Researcher: The target is a polymerase nucleotidyl transferase domain-containing protein from Bacteroidota.

Target sequence: MLDREQILNYLSANKAYFTSKYYVDKIGITGSFSRGDYTKNSDIDIVVFFNKEAKNNRIFRLYINLQEELEKHFHRNIDIIVNGKVLPAFQDKVLKETQYV

Starting minibinder: MEEEEEYKKRRERYKEILDRLKEIKNYLPKNKKIKEKKIIKVFSLMAIIYEILDEDFDADDEVDSALEEIFKILFDKN

This is the structural model for those sequences.
């Protein structure tokens, strides 16, 4: 079963690739995989901060393509949270739970 | 001139986009039928639109695509 460490190791090993191809500044996990209460069917919640060059390089396309690539690799639904933006009610939870690589 | 008219069109479109984003932001907390996961997805797309708009307004089909995705998330059935 896919676990938290497998996800973190993959993101860490490929961080230079994500920076180069997707203009990623910071990437990490949050949600059930970060908390440890995930199941076999849990989505993977990824937090991404794009660097300033991303907006000059079709940032919506980068967002979609990154999501699709990660879904292909992990065989799971991937939800990307961009730049840590969430509703105020969820903001503290996301910040506490996020583990960056 | 033609350049001045094109600039005016872009500013009007920029204003329309900002007004639409403001409406979405105000709508999300009030509609309790929308699941948390969808709200998070919508805010991520709004963040992308704001990043595009934060430069000189030169919106392309990227803003339209992001807005279209937001509407799919908010108004598509189940």
């Amino acid at each position: 079963m896919l676990d938290r460490e497998q996800i973190l190791n993959y993101l860490s090993a490929n961080k230079a690739y994500f920076t180069s191809k997707y203009y990623v500044d910071k990437i990490g996990i949050t949600g059930s995989f970060s908390r440890g209460d995930y199941t076999k069917n849990s989505d993977i919640d990824i937090v991404v901060f794009f660097n300033k060059e991303a907006k000059n390089n079709r940032i919506f396309r980068l967002y979609i393509n990154l999501q699709e690539e990660l879904e292909k690799h992990f065989h799971r639904n991937i939800d990307i949270i961009v730049n840590g933006k969430v509703l105020p009610a969820f903001q503290d939870k996301v910040l506490k739970e996020t583990q960056y690589v | 001139m033609e350049e001045e008219e094109e600039y005016k069109k872009r500013r009007e479109r920029y204003k329309e986009i900002l007004d639409r984003l403001k409406e979405i932001k105000n709508y999300l907390p009030k509609n309790k039928k929308i699941k948390e996961k969808k709200i998070i997805k919508v805010f991520s797309l709004m963040a992308i639109i704001y990043e595009i708009l934060d430069e000189d307004f030169d919106a392309d089909d990227e803003v339209d695509s992001a807005l279209e995705e937001i509407f799919k998330i908010l108004f598509d059935k189940n």

Modeller: Every structure and binding outcome here is computed, with no experiment behind it.

Researcher: Do K41->A, A47->K and D54->P in the binder's helix 2, with A66->K in helix 3, impair binding?

Modeller: Yes, predicted binding is severely impaired, and no reliable pose emerges. K41 originally forms a salt bridge with the target's D79, which alanine cannot do. Lysines also replace small residues facing the target's K85 and F60, possibly bringing repulsion and crowding.

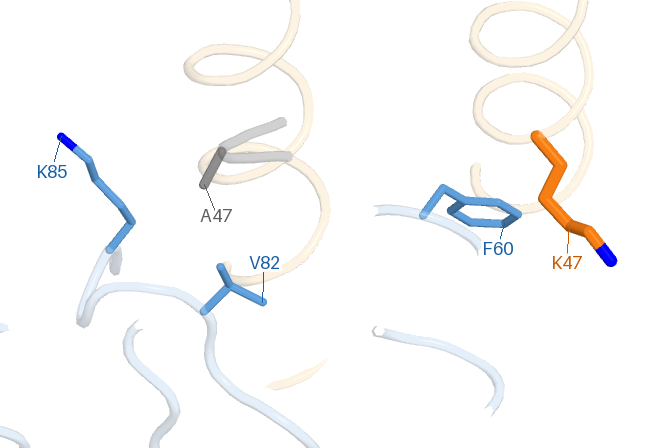
A47->K overlaid on the earlier pose near the target's F60, V82 and K85, with the old side chain gray, the new orange and target residues blue. Throughout, dashed lines are the polar contacts of just the one model drawn; the discussion ignores those that don't recur across predictions.

Researcher: Can F43->K, S65->V and A66->K be regarded as beneficial?

Modeller: No, they are predicted to be highly detrimental, leaving the binder's placement uncertain. F43 starts against the target's V86 and L87, while S65 and A66 meet its F60. A long, charged lysine at 66 may fit that aromatic ring poorly, though it isn't tested alone.

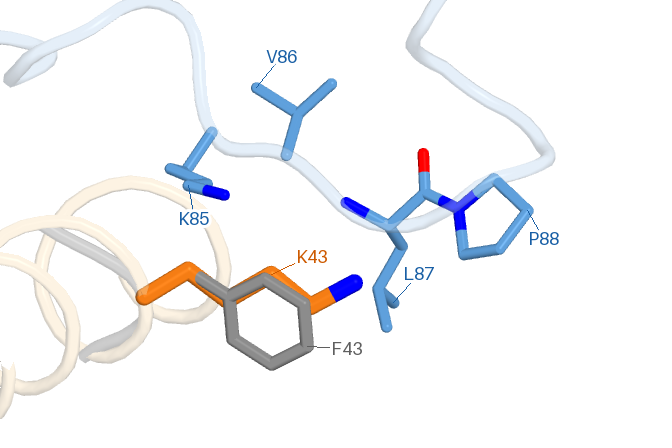
F43->K overlaid on the earlier pose beside the target's K85, V86, L87 and P88.

Researcher: Are K37->W, I39->L, I48->Y and A66->G likely to make the binder stickier?

Modeller: No, likely far less sticky, with no dependable pose. Tryptophan cannot keep K37's salt bridges to the target's D43 and D79. I48 nestles among the target's I59, F60, Y63 and V82, where tyrosine may be too large, and glycine could loosen helix 3.

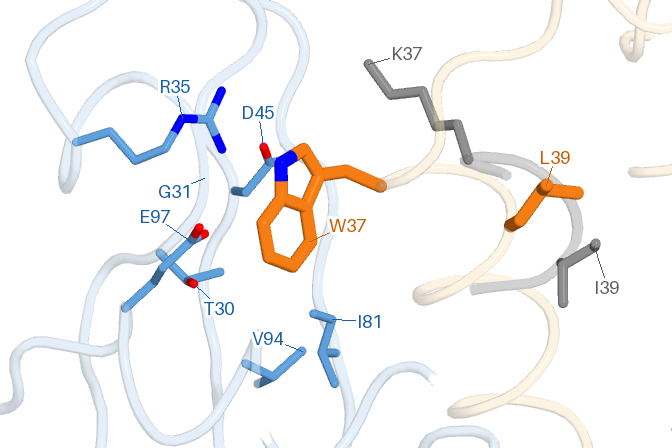
K37->W and I39->L with target residues including D45, I81 and V94.

Researcher: If you tried F43->Y, L45->V and A47->T, all in helix 2, what would you anticipate?

Modeller: An improvement in predicted binding, so this becomes the working design. Y43 trades the target's V86 for F90 while keeping L87. The shorter V45 leaves the target's F60 but keeps Y63, and T47 shifts from its K85 to V82. These compact, branched side chains may fit more neatly, outweighing a lost salt bridge between binder E62 and target R58.

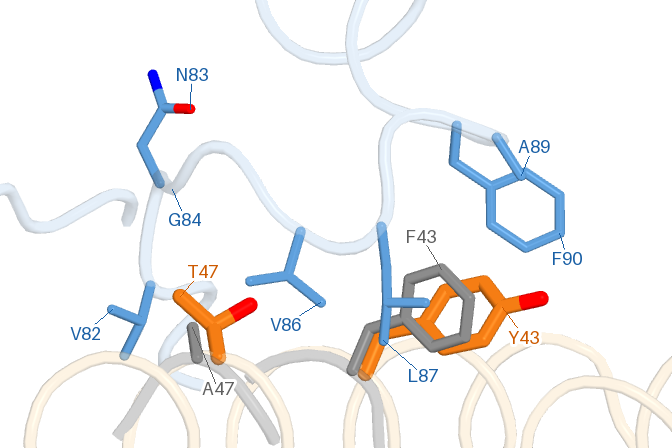
F43->Y and A47->T near the target's V82, V86, L87 and F90.

Researcher: Could you tell me whether I39->V, I40->L, Y50->E and the loop swap E55->V damage the interface?

Modeller: No, they likely benefit binding, and all four join the working design. V39 moves from the target's F90 to L87, L40 leaves its I81 and only grazes F90, and E50 gives up its V86. V55 still rests on the target's K55, whose salt bridge passes to binder D54. Binder T47 and F57 pick up the target's K85 and N56, so the gain may come from neighbours settling in.

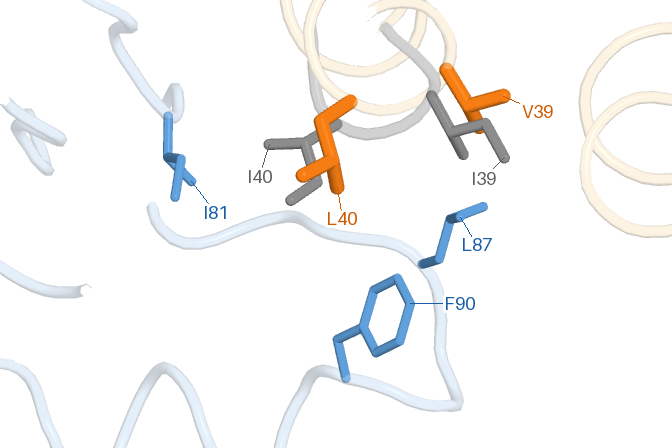
I40->L and I39->V beside the target's I81, L87 and F90.

Researcher: Do K8->E and E12->K in helix 1, with V45->I and E69->Y, impair binding?

Modeller: Yes, the prediction is much worse. The helix 1 positions make no lasting target contact. I45 adds the target's F60, and Y69 in helix 3 adds its I64 and a hydrogen bond to Q67. However, binder K37 loses its bridge to target D79, and binder S44 its hydrogen bond to the target's I80 backbone. The extra bulk may unseat helix 2.

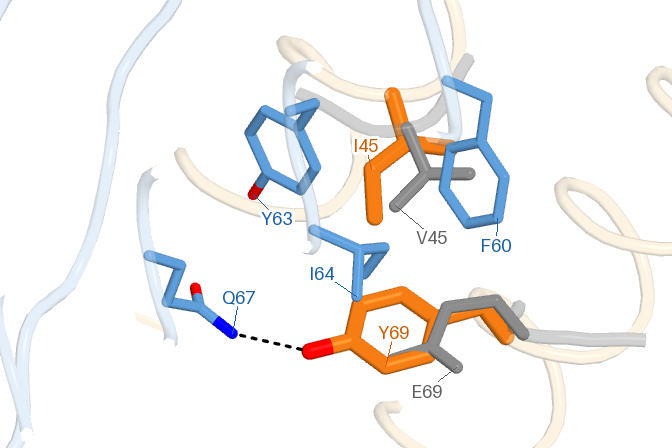
E69->Y and V45->I with the target's F60, Y63, I64 and Q67.

Researcher: Would Y43->H, T47->E, E51->N and E69->K count as beneficial?

Modeller: No, they are strongly detrimental in the model. H43 keeps the target's L87 but not V86. E47 exchanges packing on the target's V82 and K85 for a hydrogen bond to the K85 backbone, N51 hardly reaches its I59, and K69 stays on its F60. Binder S44 again loses its bond to target I80. Thinner packing along helix 2 is a plausible cause.

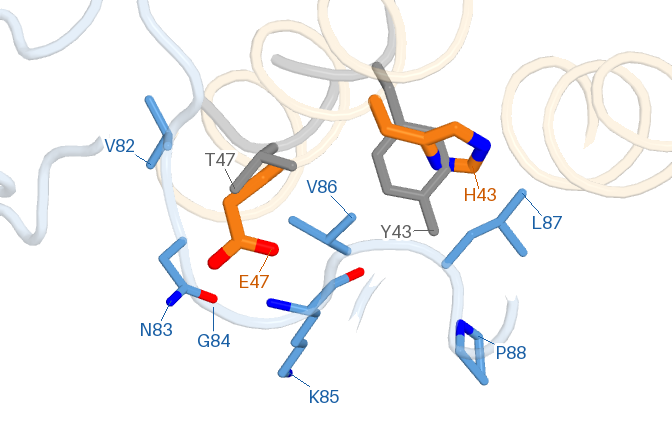
T47->E and Y43->H along the target's V82 to P88.

Researcher: Are E6->K, R20->E, E36->I and V39->I likely to make it stickier?

Modeller: No, likely much less sticky, and the pose is unresolved. The charge reversals sit in helix 1, off the interface, while E36 and V39 in helix 2 touch the target's F90 and L87. Isoleucine seems reasonable for such greasy partners, so the contacts don't explain this.

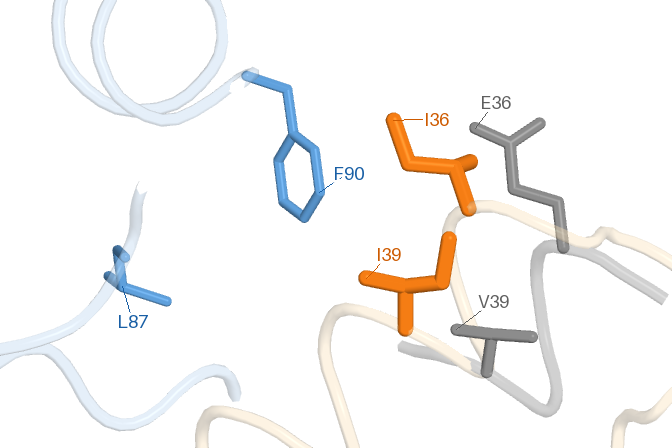
V39->I and E36->I near the target's L87 and F90.

Researcher: What would you anticipate from K8->E, K33->G, E36->L and F57->E?

Modeller: A steep decline in predicted binding. Positions 8 and 33 have no stable target contact before or after. L36 loses the target's F90, and E57, in the loop after helix 2, loses its N56. The phenylalanine may help brace that loop, but its share is unclear.

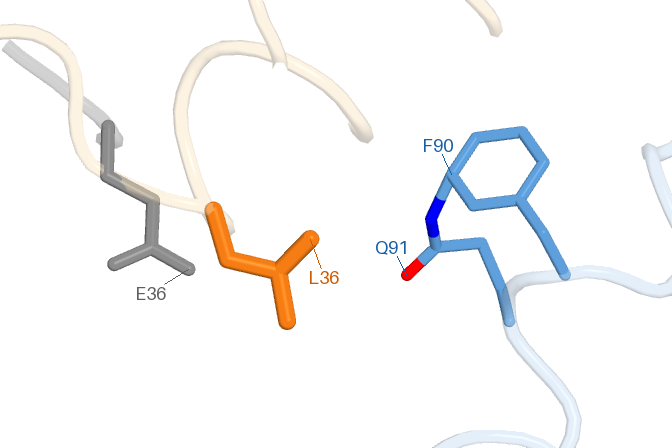
E36->L beside the target's F90 and Q91.

Researcher: Can you tell me whether E36->Y, V39->L, F57->T and E62->I damage the interface?

Modeller: Yes, binding likely suffers badly, with no trustworthy pose. In the working design, E62 in helix 3 hydrogen-bonds to the backbone of the target's I59 and F60. Isoleucine cannot replace that carboxylate, which may matter alongside the changes facing the target's F90, L87 and N56.

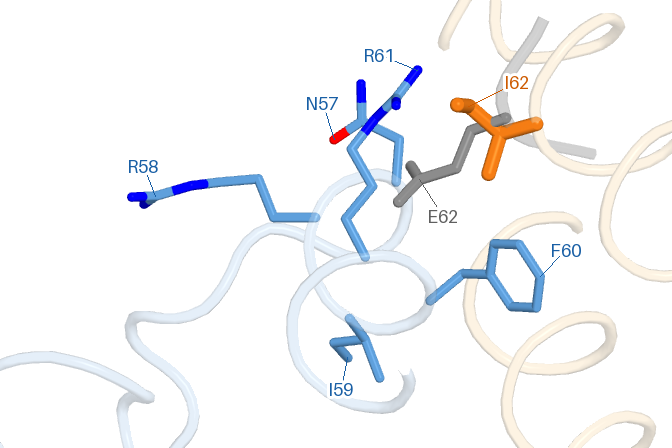
E62->I beside the target's N57 to R61.

Researcher: Do K41->I, D54->E and E69->P impair binding?

Modeller: Yes, heavily in the prediction, which settles on no clear pose. Isoleucine cannot form K41's bridge to the target's D79, and proline could distort helix 3 where it meets the target's F60. E54 retains the charge that pairs with target K55, making it a less obvious suspect.

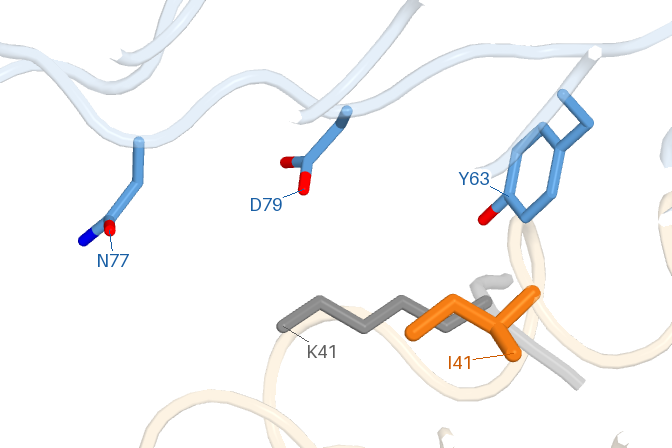
K41->I with the target's Y63, N77 and D79.

Researcher: Can K37->M, K41->R, Y43->E and I48->V be considered beneficial?

Modeller: No, they are predicted to be about neutral, so the working design stays. M37 and R41 replace salt bridges with packing, both against the target's D79. E43 keeps the target's L87 but loses V86, and V48 loses its V82. New contacts may compensate: binder K25, P29 and L40 reach the target's K85, F90 and V94, respectively.

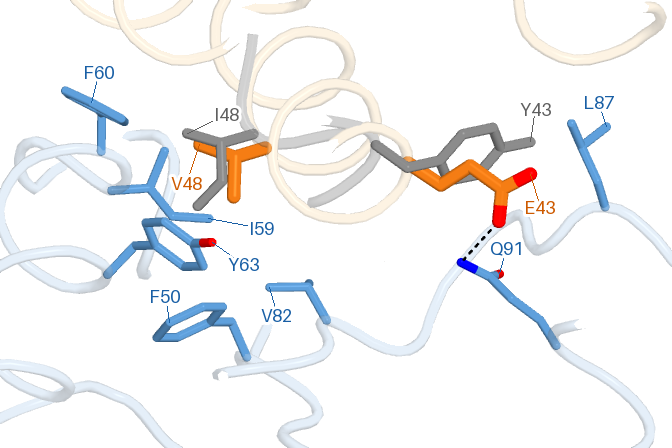
I48->V and Y43->E with target residues including I59, F60, Y63, V82 and L87.

Researcher: Should V45->I, I48->V, I52->Y and F57->Y make the binder stickier?

Modeller: No, likely far less sticky. I45 adds the target's F60, and V48 keeps the same partners. Y52, late in helix 2, abandons the target's I59 for F50, while Y57 slips off its N56 and binder V55 leaves its K55. The larger rings may displace this end of the binder.

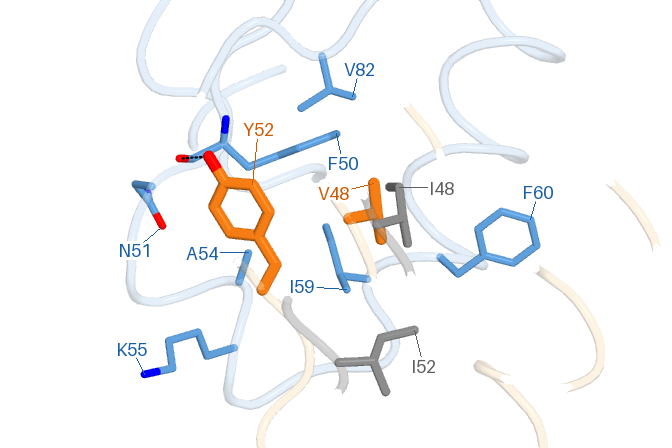
I48->V and I52->Y near the target's F50, I59, F60 and V82.

Researcher: If you tried P29->V, K41->F, I48->L and A66->G, what would you expect?

Modeller: A large predicted decline, without a credible pose. P29 in helix 1 touches the target's L87 in the working design. Phenylalanine removes the charge facing target D79, leucine reshapes the side chain in the hydrophobic pocket, and glycine removes the methyl against target F60. Their effects can't be separated here.

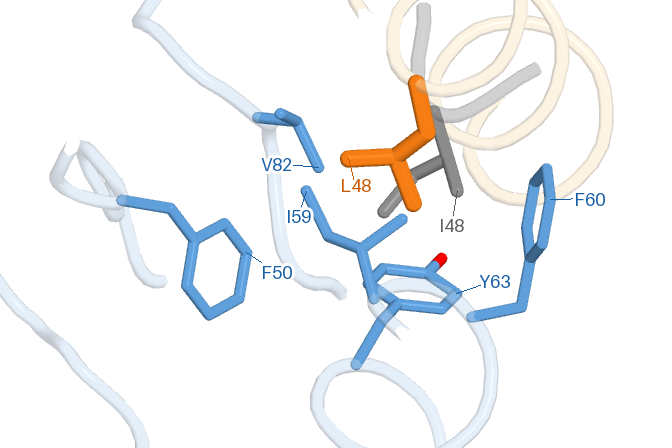
I48->L among the target's F50, I59, F60, Y63 and V82.

Researcher: Would you be able to tell me whether E36->R, K41->R, F57->S and E69->I damage the interface?

Modeller: Yes, binding likely suffers. R41 leaves the target's D79 and just brushes Y63 and Q67, so keeping the charge doesn't guarantee the bridge. R36 and I69 only skim the target's F90 and F60, and S57 loses its N56. New polar contacts, including binder E51 with target N83, apparently don't compensate.

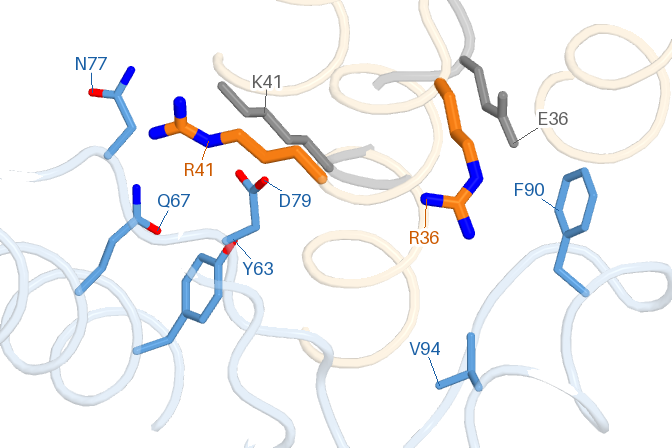
K41->R and E36->R with the target's Y63, Q67, D79 and F90.

Researcher: Do I48->V, E51->Y and I52->A impair binding?

Modeller: Yes, predicted binding falls sharply. V48 keeps its partners, and Y51 holds the target's I59 while adding a hydrogen bond to N83. A52, however, scarcely reaches I59. Shortening both isoleucines may leave that hydrophobic patch underfilled.

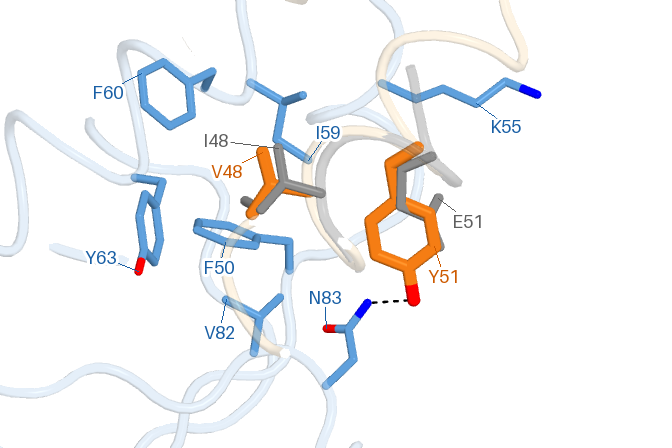
I48->V and E51->Y near the target's I59, F60, V82 and N83.

Researcher: Can P29->V, E36->D, Y43->D and D54->E be regarded as beneficial?

Modeller: Yes, they are predicted to help, and all carry forward. V29 and D36 withdraw from the target's L87 and F90, and D43 leaves its V86 and L87, only grazing P88. The longer E54 keeps the bridge to target K55 and adds packing. Binder V39, L40 and S44 gain the target's F90, V94 and I81, respectively, suggesting that smaller side chains at 36 and 43 let helix 2 reseat.

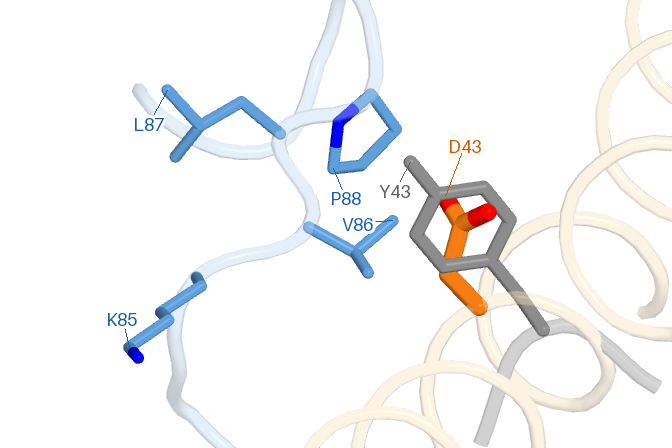
Y43->D beside the target's K85, V86, L87 and P88.

Researcher: Which design is best overall?

Modeller: That one, with a confident interface and much better predicted binding than the start: MEEEEEYKKRRERYKEILDRLKEIKNYLVKNKKIKDKKVLKVDSVMTIIEEILEVDFDADDEVDSALEEIFKILFDKN

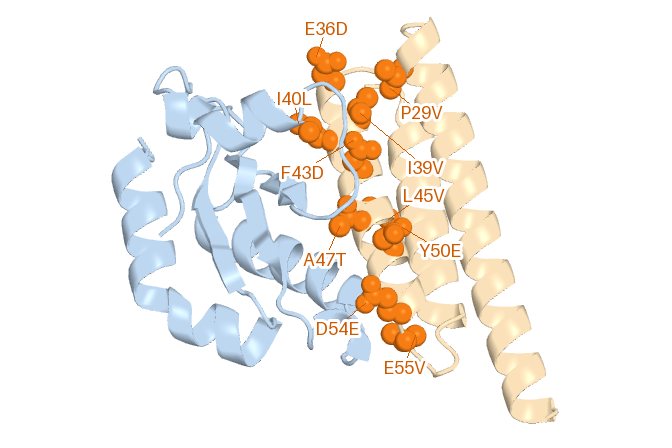
The final complex, with the target pale blue, the binder pale orange and side chains differing from the start as orange spheres.

Researcher: What does this target want from a binder?

Modeller: The predictions favor branched hydrophobic side chains along helix 2: I48 among the target's I59, F60, Y63 and V82, I52 on its I59, V45 on its Y63, and V39 and L40 around its F90. Small polar S44 bonds to the target's I80 and V82 backbone, with T47 packing alongside.

They also favor complementary charge: K37 and K41 facing the target's D43, D45 and D79, and E54 facing its K55. In helix 3, E62 binds the target's backbone at I59 to R61, while S65, A66 and E69 surround its F60. Binder position 43 needs no aromatic ring, and 36 can be a short acid.

The predictions argue against nonpolar residues at 41, extra bulk at 45, lysine or glycine at 66, and replacing I52, F57 or E69. Each of these appears only in combination with other swaps, so the individual lessons remain inferences.